# A minibinder against the surface loops of kynurenine formamidase

The starting design is a helical, 67-residue minibinder that lies across a cluster of loops on its target, kynurenine formamidase from *Paracidovorax citrulli*. Every structure and every effect on binding here is a computational prediction, not a measurement.

Target sequence: MTTPRMLWDISAPVHAGSPVFPGDTPYSQQWCATIGPQCPVNVSALAMSPHVGTHADAPLHYDPQGATIGDVPLDAFIGPCRVIHAIGRGPLVAWEHIAHALGADRPALPQRVLVRTYERMPLDRWDAALAAYAPDTIERLADLGVVLVGIDTASIDPADSKSLDSHQVIRRRGLRVLENLVLDEVPEGDYELIALPLKLTTADASPVRAVLRTPA

Starting binder: SEEELEDLLADFLVRAYGYSEEEAREFVDDTAEALGSIESLADFAALSFARNEEYPEYSEKLEEILA

In silico complex, binder last:
């Protein structure tokens, strides 16, 4: 008897009511054609900030000379991943909040780490009290070989940050970032992450359909 | 003043995002509580206003309030 492979969709729904950082472009949709007696198809046009919902940031987001999301190599966005619970921890997720998942009695740390901070992710409002990463937490994860960090909040930096200290660690260390993950039903443990960005060759970020699978 | 800042941010939400007056005030109250200081709320508002080129007057008004 083999254990069934499980799949978690860890992506936020996106629609006109989906929260954005106030000032960013919300999702909108315009129907260009609709099914009727003379038209066999529905066709729409979309507009949105690429930072709405579950998304991957490109270096261009925090570095004027940074690569676009379409030019970033894909290897960080697919592969072994650990989900760590730091539920209710904040305003900064510090090393001590995740250290329990990194002990010598655990499997070797995969190159991708996702942190759950919400018991229930707020899908219908933008949360200014979002938990962010402490910059030192990212530094230490990078020292352990991590190449991608993710979080179930809208940002790895505080909502009022002008310096973007955690994004600057990401820039300097060459990591990748996933934000607005939905981890509500995901147990702590190891998975395969699949979260490939769209090949948007001029953009600062991409929406992703992020999923976790039980390891192969 | 804090009241002027809060009123400005609420007005932005109503005008740019279609919030009701009640929804905008609730958002502003919740955000101010979460950030914990008038300085943090001003920083948040400045970042928010700077992202929306359709309503450029809010950054200007903020500067007047903080002057």

The binder's third helix does most of the touching. Its Phe44 sits among target Phe21, Pro22, Trp126 and Ala159, with binder Leu47 and Ser48 alongside. Binder Arg51 and Asp43 form salt bridges to target Asp24 and Lys162, respectively, and binder Ser40 hydrogen-bonds to target Asp160. From the first helix, Tyr17 hydrogen-bonds to the backbone of target Gly23 and Asp24, while the second helix leans on target Pro22, Trp126, Ala128 and Ala129.

Each step applies script-chosen edits to the best design so far, the parent, and is judged against it.

## The Gly23 backbone and the second helix

Step 1 is L35H+E54K, and in this variant the predicted interaction with the target is weakened. Binder Leu35 only grazes target Ala128 and Asp160, and binder Glu54 has no lasting contact, yet the variant cannot be placed reliably. Those sparse contacts do not explain the loss, and the starting design stays.

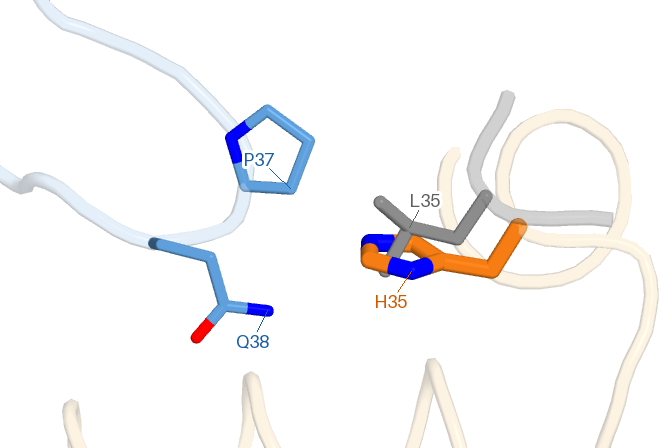
L35H near target Pro37 and Gln38, with the old binder laid onto the new pose, the old side chain gray, the new one orange and target residues blue. Only one of the repeated predictions is pictured each time, with dashes for its possible hydrogen bonds; a bond that most other predictions lack is treated as absent in the text.

Step 2, Y17N+E26D+T31S, is predicted to make the binder far superior to the parent. Binder Asn17 keeps the backbone hydrogen bonds to target Gly23 and Asp24 without tyrosine's packing against Gly23. Binder Ser31 eases away from target Ala128, and binder position 26 stays out of contact. Binder Leu13 now meets target Pro22, while binder Ser48 loses its hydrogen bond there. Smaller side chains may let the helices settle better, though no single edit can take the credit. All three carry forward.

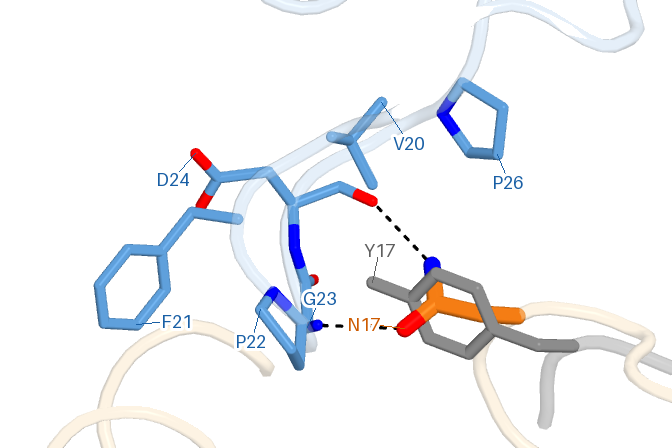
Y17N beside target Val20 through Asp24 and Pro26.

## The third helix and its neighbors

Step 3 brings N17K+S31R+S40P, and modeling suggests a large loss of affinity. No trustworthy pose emerges. Proline cannot supply the hydroxyl that binder Ser40 offers target Asp160, and two long cations may fit poorly where short polar residues sit in the parent. The edits are dropped.

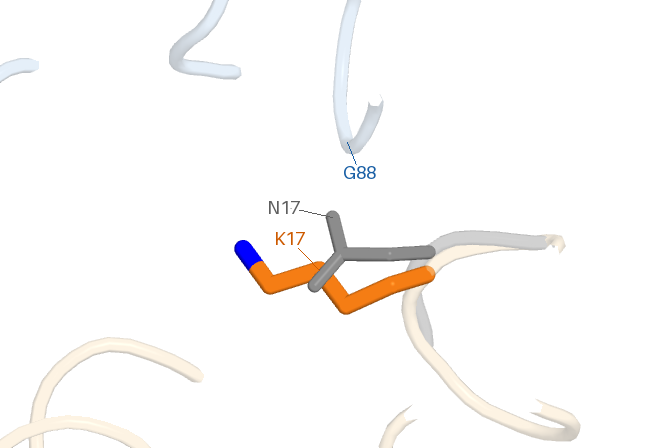
N17K near target Gly88, with the old binder overlaid on the new pose.

With L13Y+L47M+S48F in place at step 4, the target is expected to be engaged far worse than by the parent. Binder Leu13 and Ser48 both rest against target Pro22, so two added rings could crowd it, although the new placement is too uncertain to tell. The effect of methionine at binder position 47 cannot be separated out.

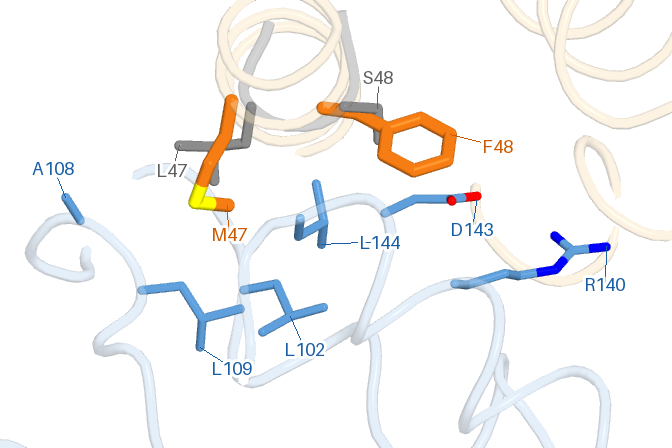
L47M+S48F near target Leu102, Leu109, Arg140 and Leu144, with the old binder overlaid on the new pose.

Step 5, L35V+D43K+S48V, renders the binder far less potent in the prediction, and its docking becomes uncertain. Binder Asp43 pairs with target Lys162 in the parent, so a lysine would trade that attraction for repulsion, even with target Asp160 nearby. Either valine may also contribute.

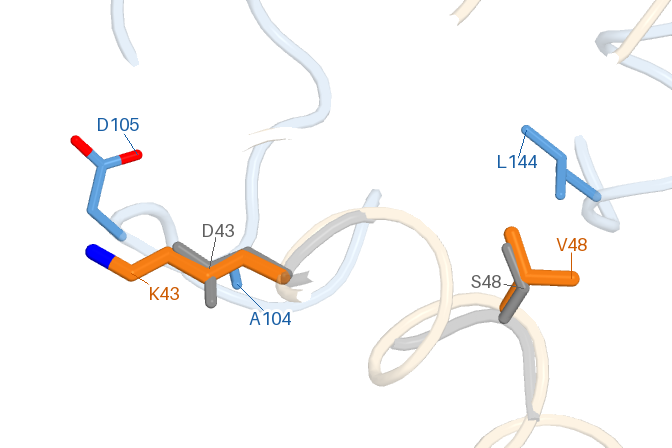
D43K+S48V near target Ala104, Asp105 and Leu144, with the old binder overlaid on the new pose.

## Around Ala128 and Asp24

In step 6's A34G+E53Q variant, the computed interaction is slightly strengthened. Binder Ala34 packs against target Ala129, which glycine only brushes, and binder position 53 makes no steady contact either way. Binder Leu35 and Phe44 gain packing on target Ala128, as binder Phe12 does on target Pro22. Removing a methyl group perhaps allows closer seating. This becomes the parent.

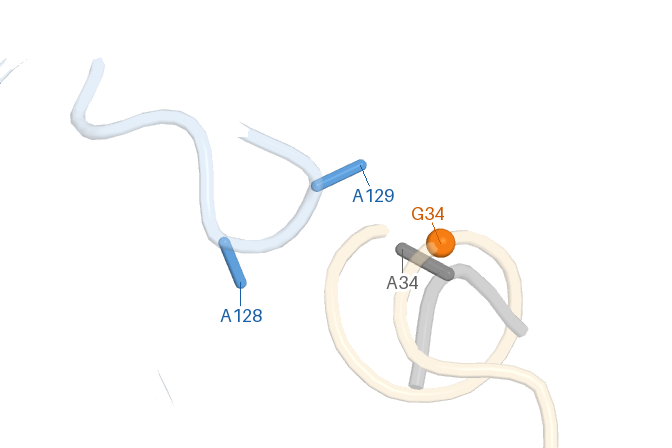
A34G opposite target Ala128 and Ala129.

Step 7, L13A+S31M+R51K, makes predicted binding far inferior to the parent's, and leaves no dependable pose. Alanine probably cannot reach target Pro22 as binder Leu13 does. Lysine keeps the charge of binder Arg51 but lacks its flat guanidinium, which may suit both packing by target Phe21 and pairing with Asp24. Methionine also adds bulk at binder position 31.

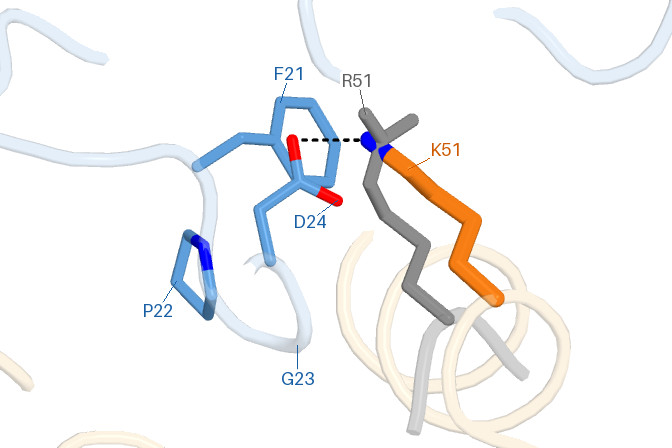
R51K with target Phe21, Pro22, Gly23 and Asp24.

At step 8, modeling suggests that N17Y+S31F+S48T costs the binder much of its affinity. The variant has no well-defined placement. Since the starting design docks with Tyr17, I suspect crowding where binder Ser31 and Ser48 face target Ala128 and Pro22, but the tyrosine may share the blame.

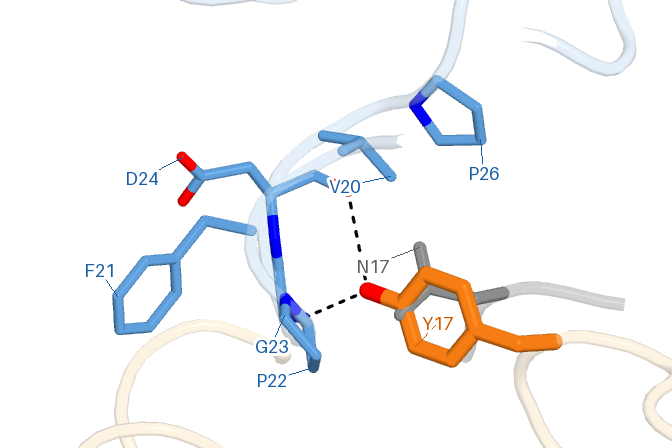
N17Y alongside target Val20 through Asp24 and Pro26.

## Between Phe21 and Asp160

With step 9's E6F+S37D+L47M in place, the modeled binder engages the target about as well as the parent does. Binder positions 6 and 37 remain off the interface. Binder Met47 keeps leucine's contacts with target Phe21 and Lys162 and exchanges Asp160 for Ser161. Target Asp160 also loses binder Leu35 and Ser40 but gains Phe44. A flexible hydrophobic side chain seems acceptable at binder position 47, but the parent stays.

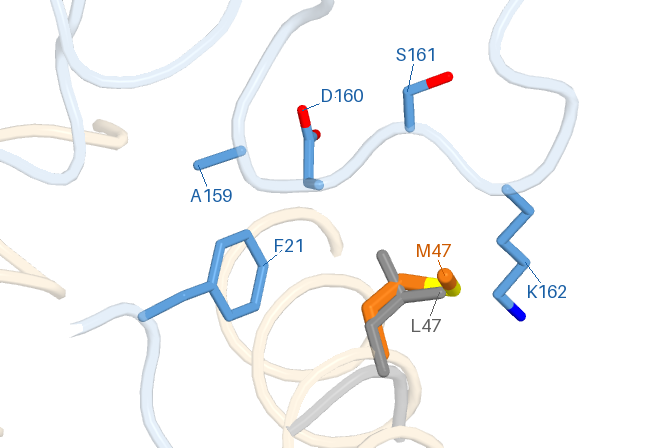
L47M among target Phe21 and Ala159 through Lys162.

Step 10, N17Q+S31I+N52S, is predicted to render the binder far less potent. Binder Gln17 packs against target Pro22 and Gly23 and bonds to the Gly23 backbone, but misses Asp24. Binder Ser52 gives up the hydrogen bond that Asn52 makes to target Gly23. Binder Ile31 presses on target Ala128 while binder Leu35 and Phe44 lose it, as though the larger residue props the surfaces apart.

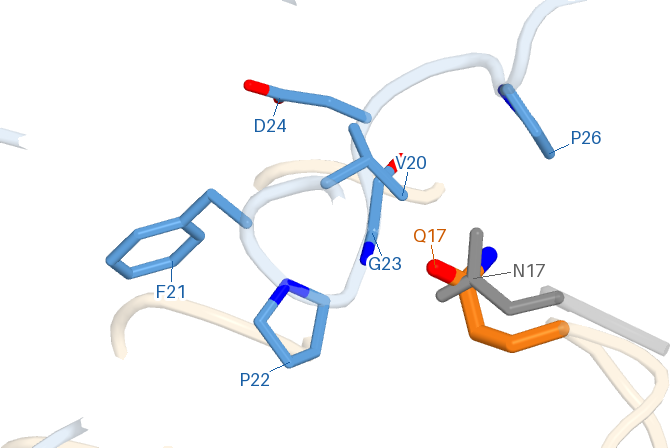
N17Q with target Val20 through Asp24 and Pro26.

In the F44V+N52S variant of step 11, the predicted interaction is greatly weakened. Binder Phe44 spans target Phe21, Pro22, Trp126, Ala128 and Ala159, whereas valine reaches only Ala159 and Asp160, probably leaving the hydrophobic center underfilled. Binder Ser52 also lets go of target Gly23, so both edits may matter.

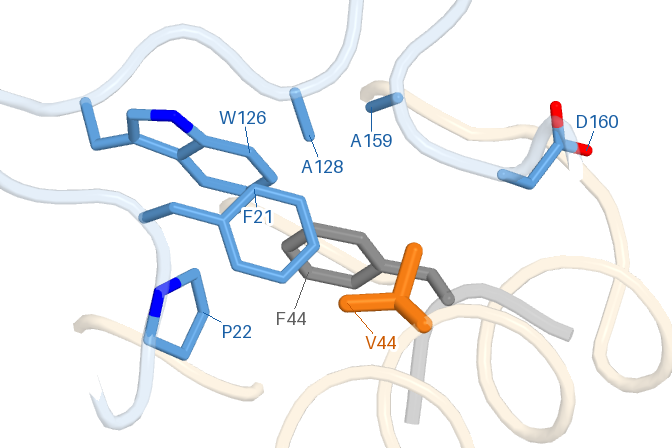
F44V among target Phe21, Pro22, Trp126, Ala128, Ala159 and Asp160.

## Pro22 and its flanks

Step 12, L9F+A32L+K61R, is expected to make the binder superior to the parent. Binder Leu9 has no steady contact, but phenylalanine reaches target Pro22, and aromatic rings generally pack well against proline. Binder positions 32 and 61 stay clear of the target. Phe9 is the visible explanation, though the other edits could help through the fold. All three carry forward.

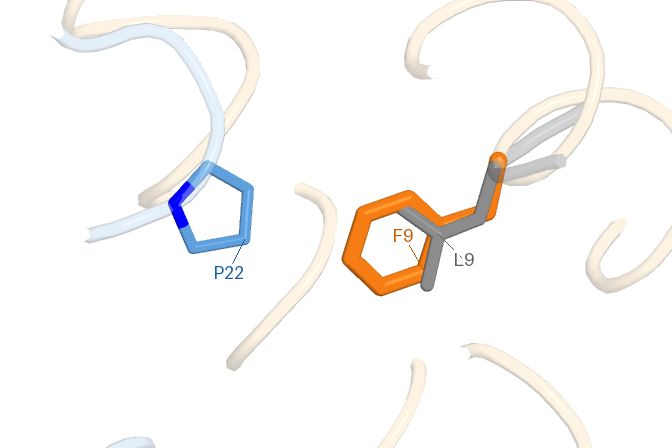
L9F next to target Pro22.

Upon N17Q+Y19W+L47F in step 13, modeling suggests the binder loses affinity. Binder Gln17 merely skims the loop, without asparagine's hydrogen bonds to target Gly23 and Asp24, and binder position 19 still has no partner. Binder Phe47 keeps target Phe21 but leaves Asp160 through Lys162 for Leu164. The missing hydrogen bonds are a plausible cause.

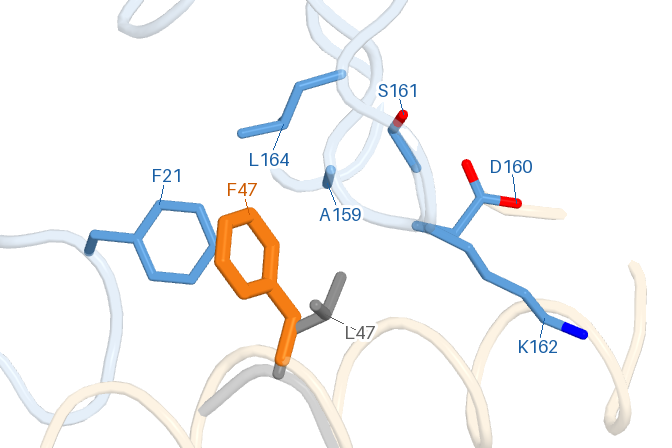
L47F among target Phe21, Ala159 through Lys162, and Leu164.

With F9Y+N17S in place at step 14, computed engagement is worse than the parent's. Binder Tyr9 scarcely reaches target Pro22, and binder Leu13 loses it, although binder Ser48 regains its hydrogen bond there. Binder Ser17 appears too short to bond to target Gly23 and Asp24, and binder Asn52 loses its backbone bond too. Either edit could loosen the hold on this loop.

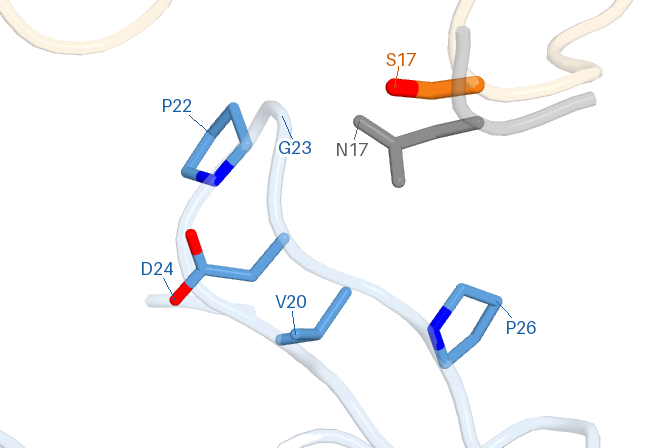
N17S near target Val20, Pro22, Gly23, Asp24 and Pro26.

Step 15, N17Q+L47Y, leaves predicted potency about where it is. Here binder Gln17 bonds to the backbone of both target Gly23 and Asp24, while binder Tyr47 packs against target Phe21 and Leu164, as phenylalanine does in step 13. The comparison suggests that glutamine can serve when it keeps those bonds, and that a ring at binder position 47 is tolerable. The parent is kept.

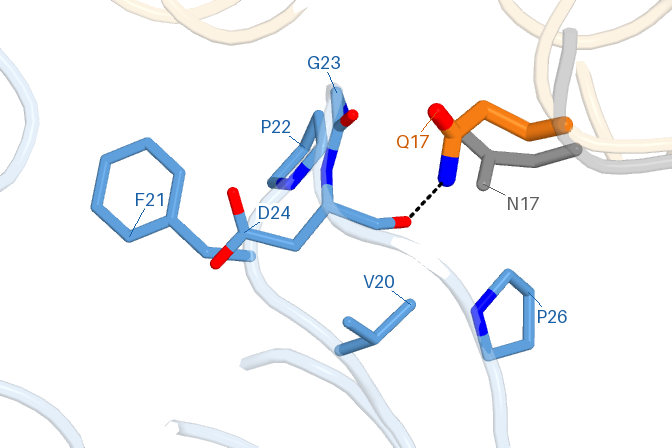
N17Q beside target Val20 through Asp24 and Pro26.

## The hydrophobic center and its polar rim

In step 16's S31I+L47E+N52L variant, the modeled interaction is sharply weakened, and no convincing pose is found. In the parent's arrangement, binder Glu47 would put a carboxylate beside target Phe21 and the acidic Asp160. Binder Leu52 has no side-chain hydrogen bond to offer target Gly23, and binder position 31 is again enlarged. Any of these could be responsible.

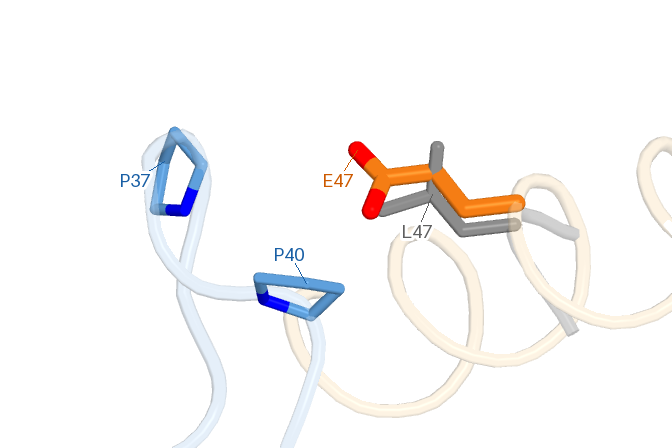
L47E near target Pro37 and Pro40, with the old binder overlaid on the new pose.

Step 17, F44W+R51N, is predicted to leave the binder far inferior to the parent. Binder Trp44 retains phenylalanine's partners and adds target Asp160, but binder Leu35 and Asp43 stop packing there and binder Leu47 loses target Phe21, perhaps displaced by the larger ring. Binder Asn51 forfeits the salt bridge to target Asp24. The two effects cannot be separated.

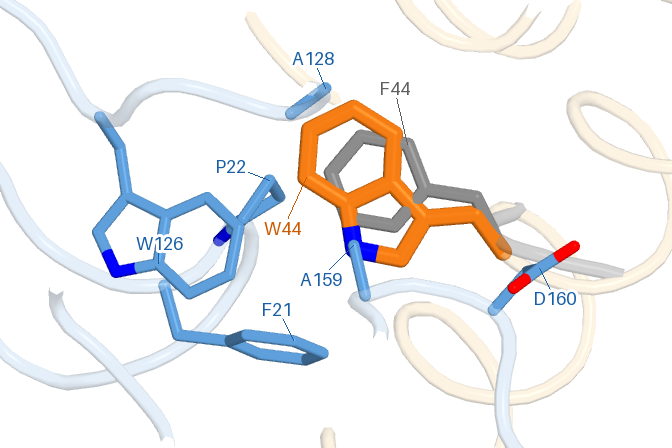
F44W among target Phe21, Pro22, Trp126, Ala128, Ala159 and Asp160.

## The interface as a whole

The best design comes from step 12. It carries L9F+Y17N+E26D+T31S+A32L+A34G+E53Q+K61R and is predicted, with a confidently modeled interface, to bind far better than the start.

Final binder: SEEELEDLFADFLVRANGYSEEEARDFVDDSLEGLGSIESLADFAALSFARNQEYPEYSERLEEILA

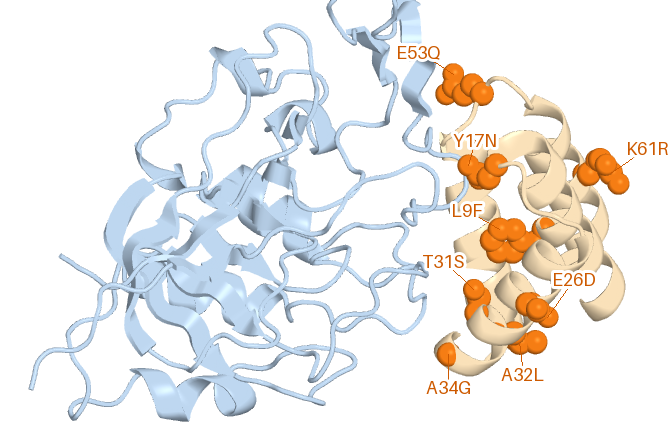
The whole final complex, with the target pale blue, the binder pale orange and side chains that differ from the start as orange spheres.

The predictions favor a hydrophobic cradle around target Phe21 and Pro22, with binder Phe44 at the center and Phe9, Leu13, Phe27 and Leu47 around it. Binder position 47 also accommodates methionine or tyrosine. At the rim, they favor amides at binder positions 17 and 52 for the target backbone around Gly23, binder Arg51 and Asp43 opposite target Asp24 and Lys162, and binder Ser40 toward target Asp160. Binder positions 31, 34 and 48 fare best small.

The changes to avoid in the binder, all inferred from combined edits, are added bulk at 31 or 48, a smaller or larger residue at 44, an acid at 47, and anything that gives up the backbone hydrogen bonds at 17 and 52 or either salt bridge.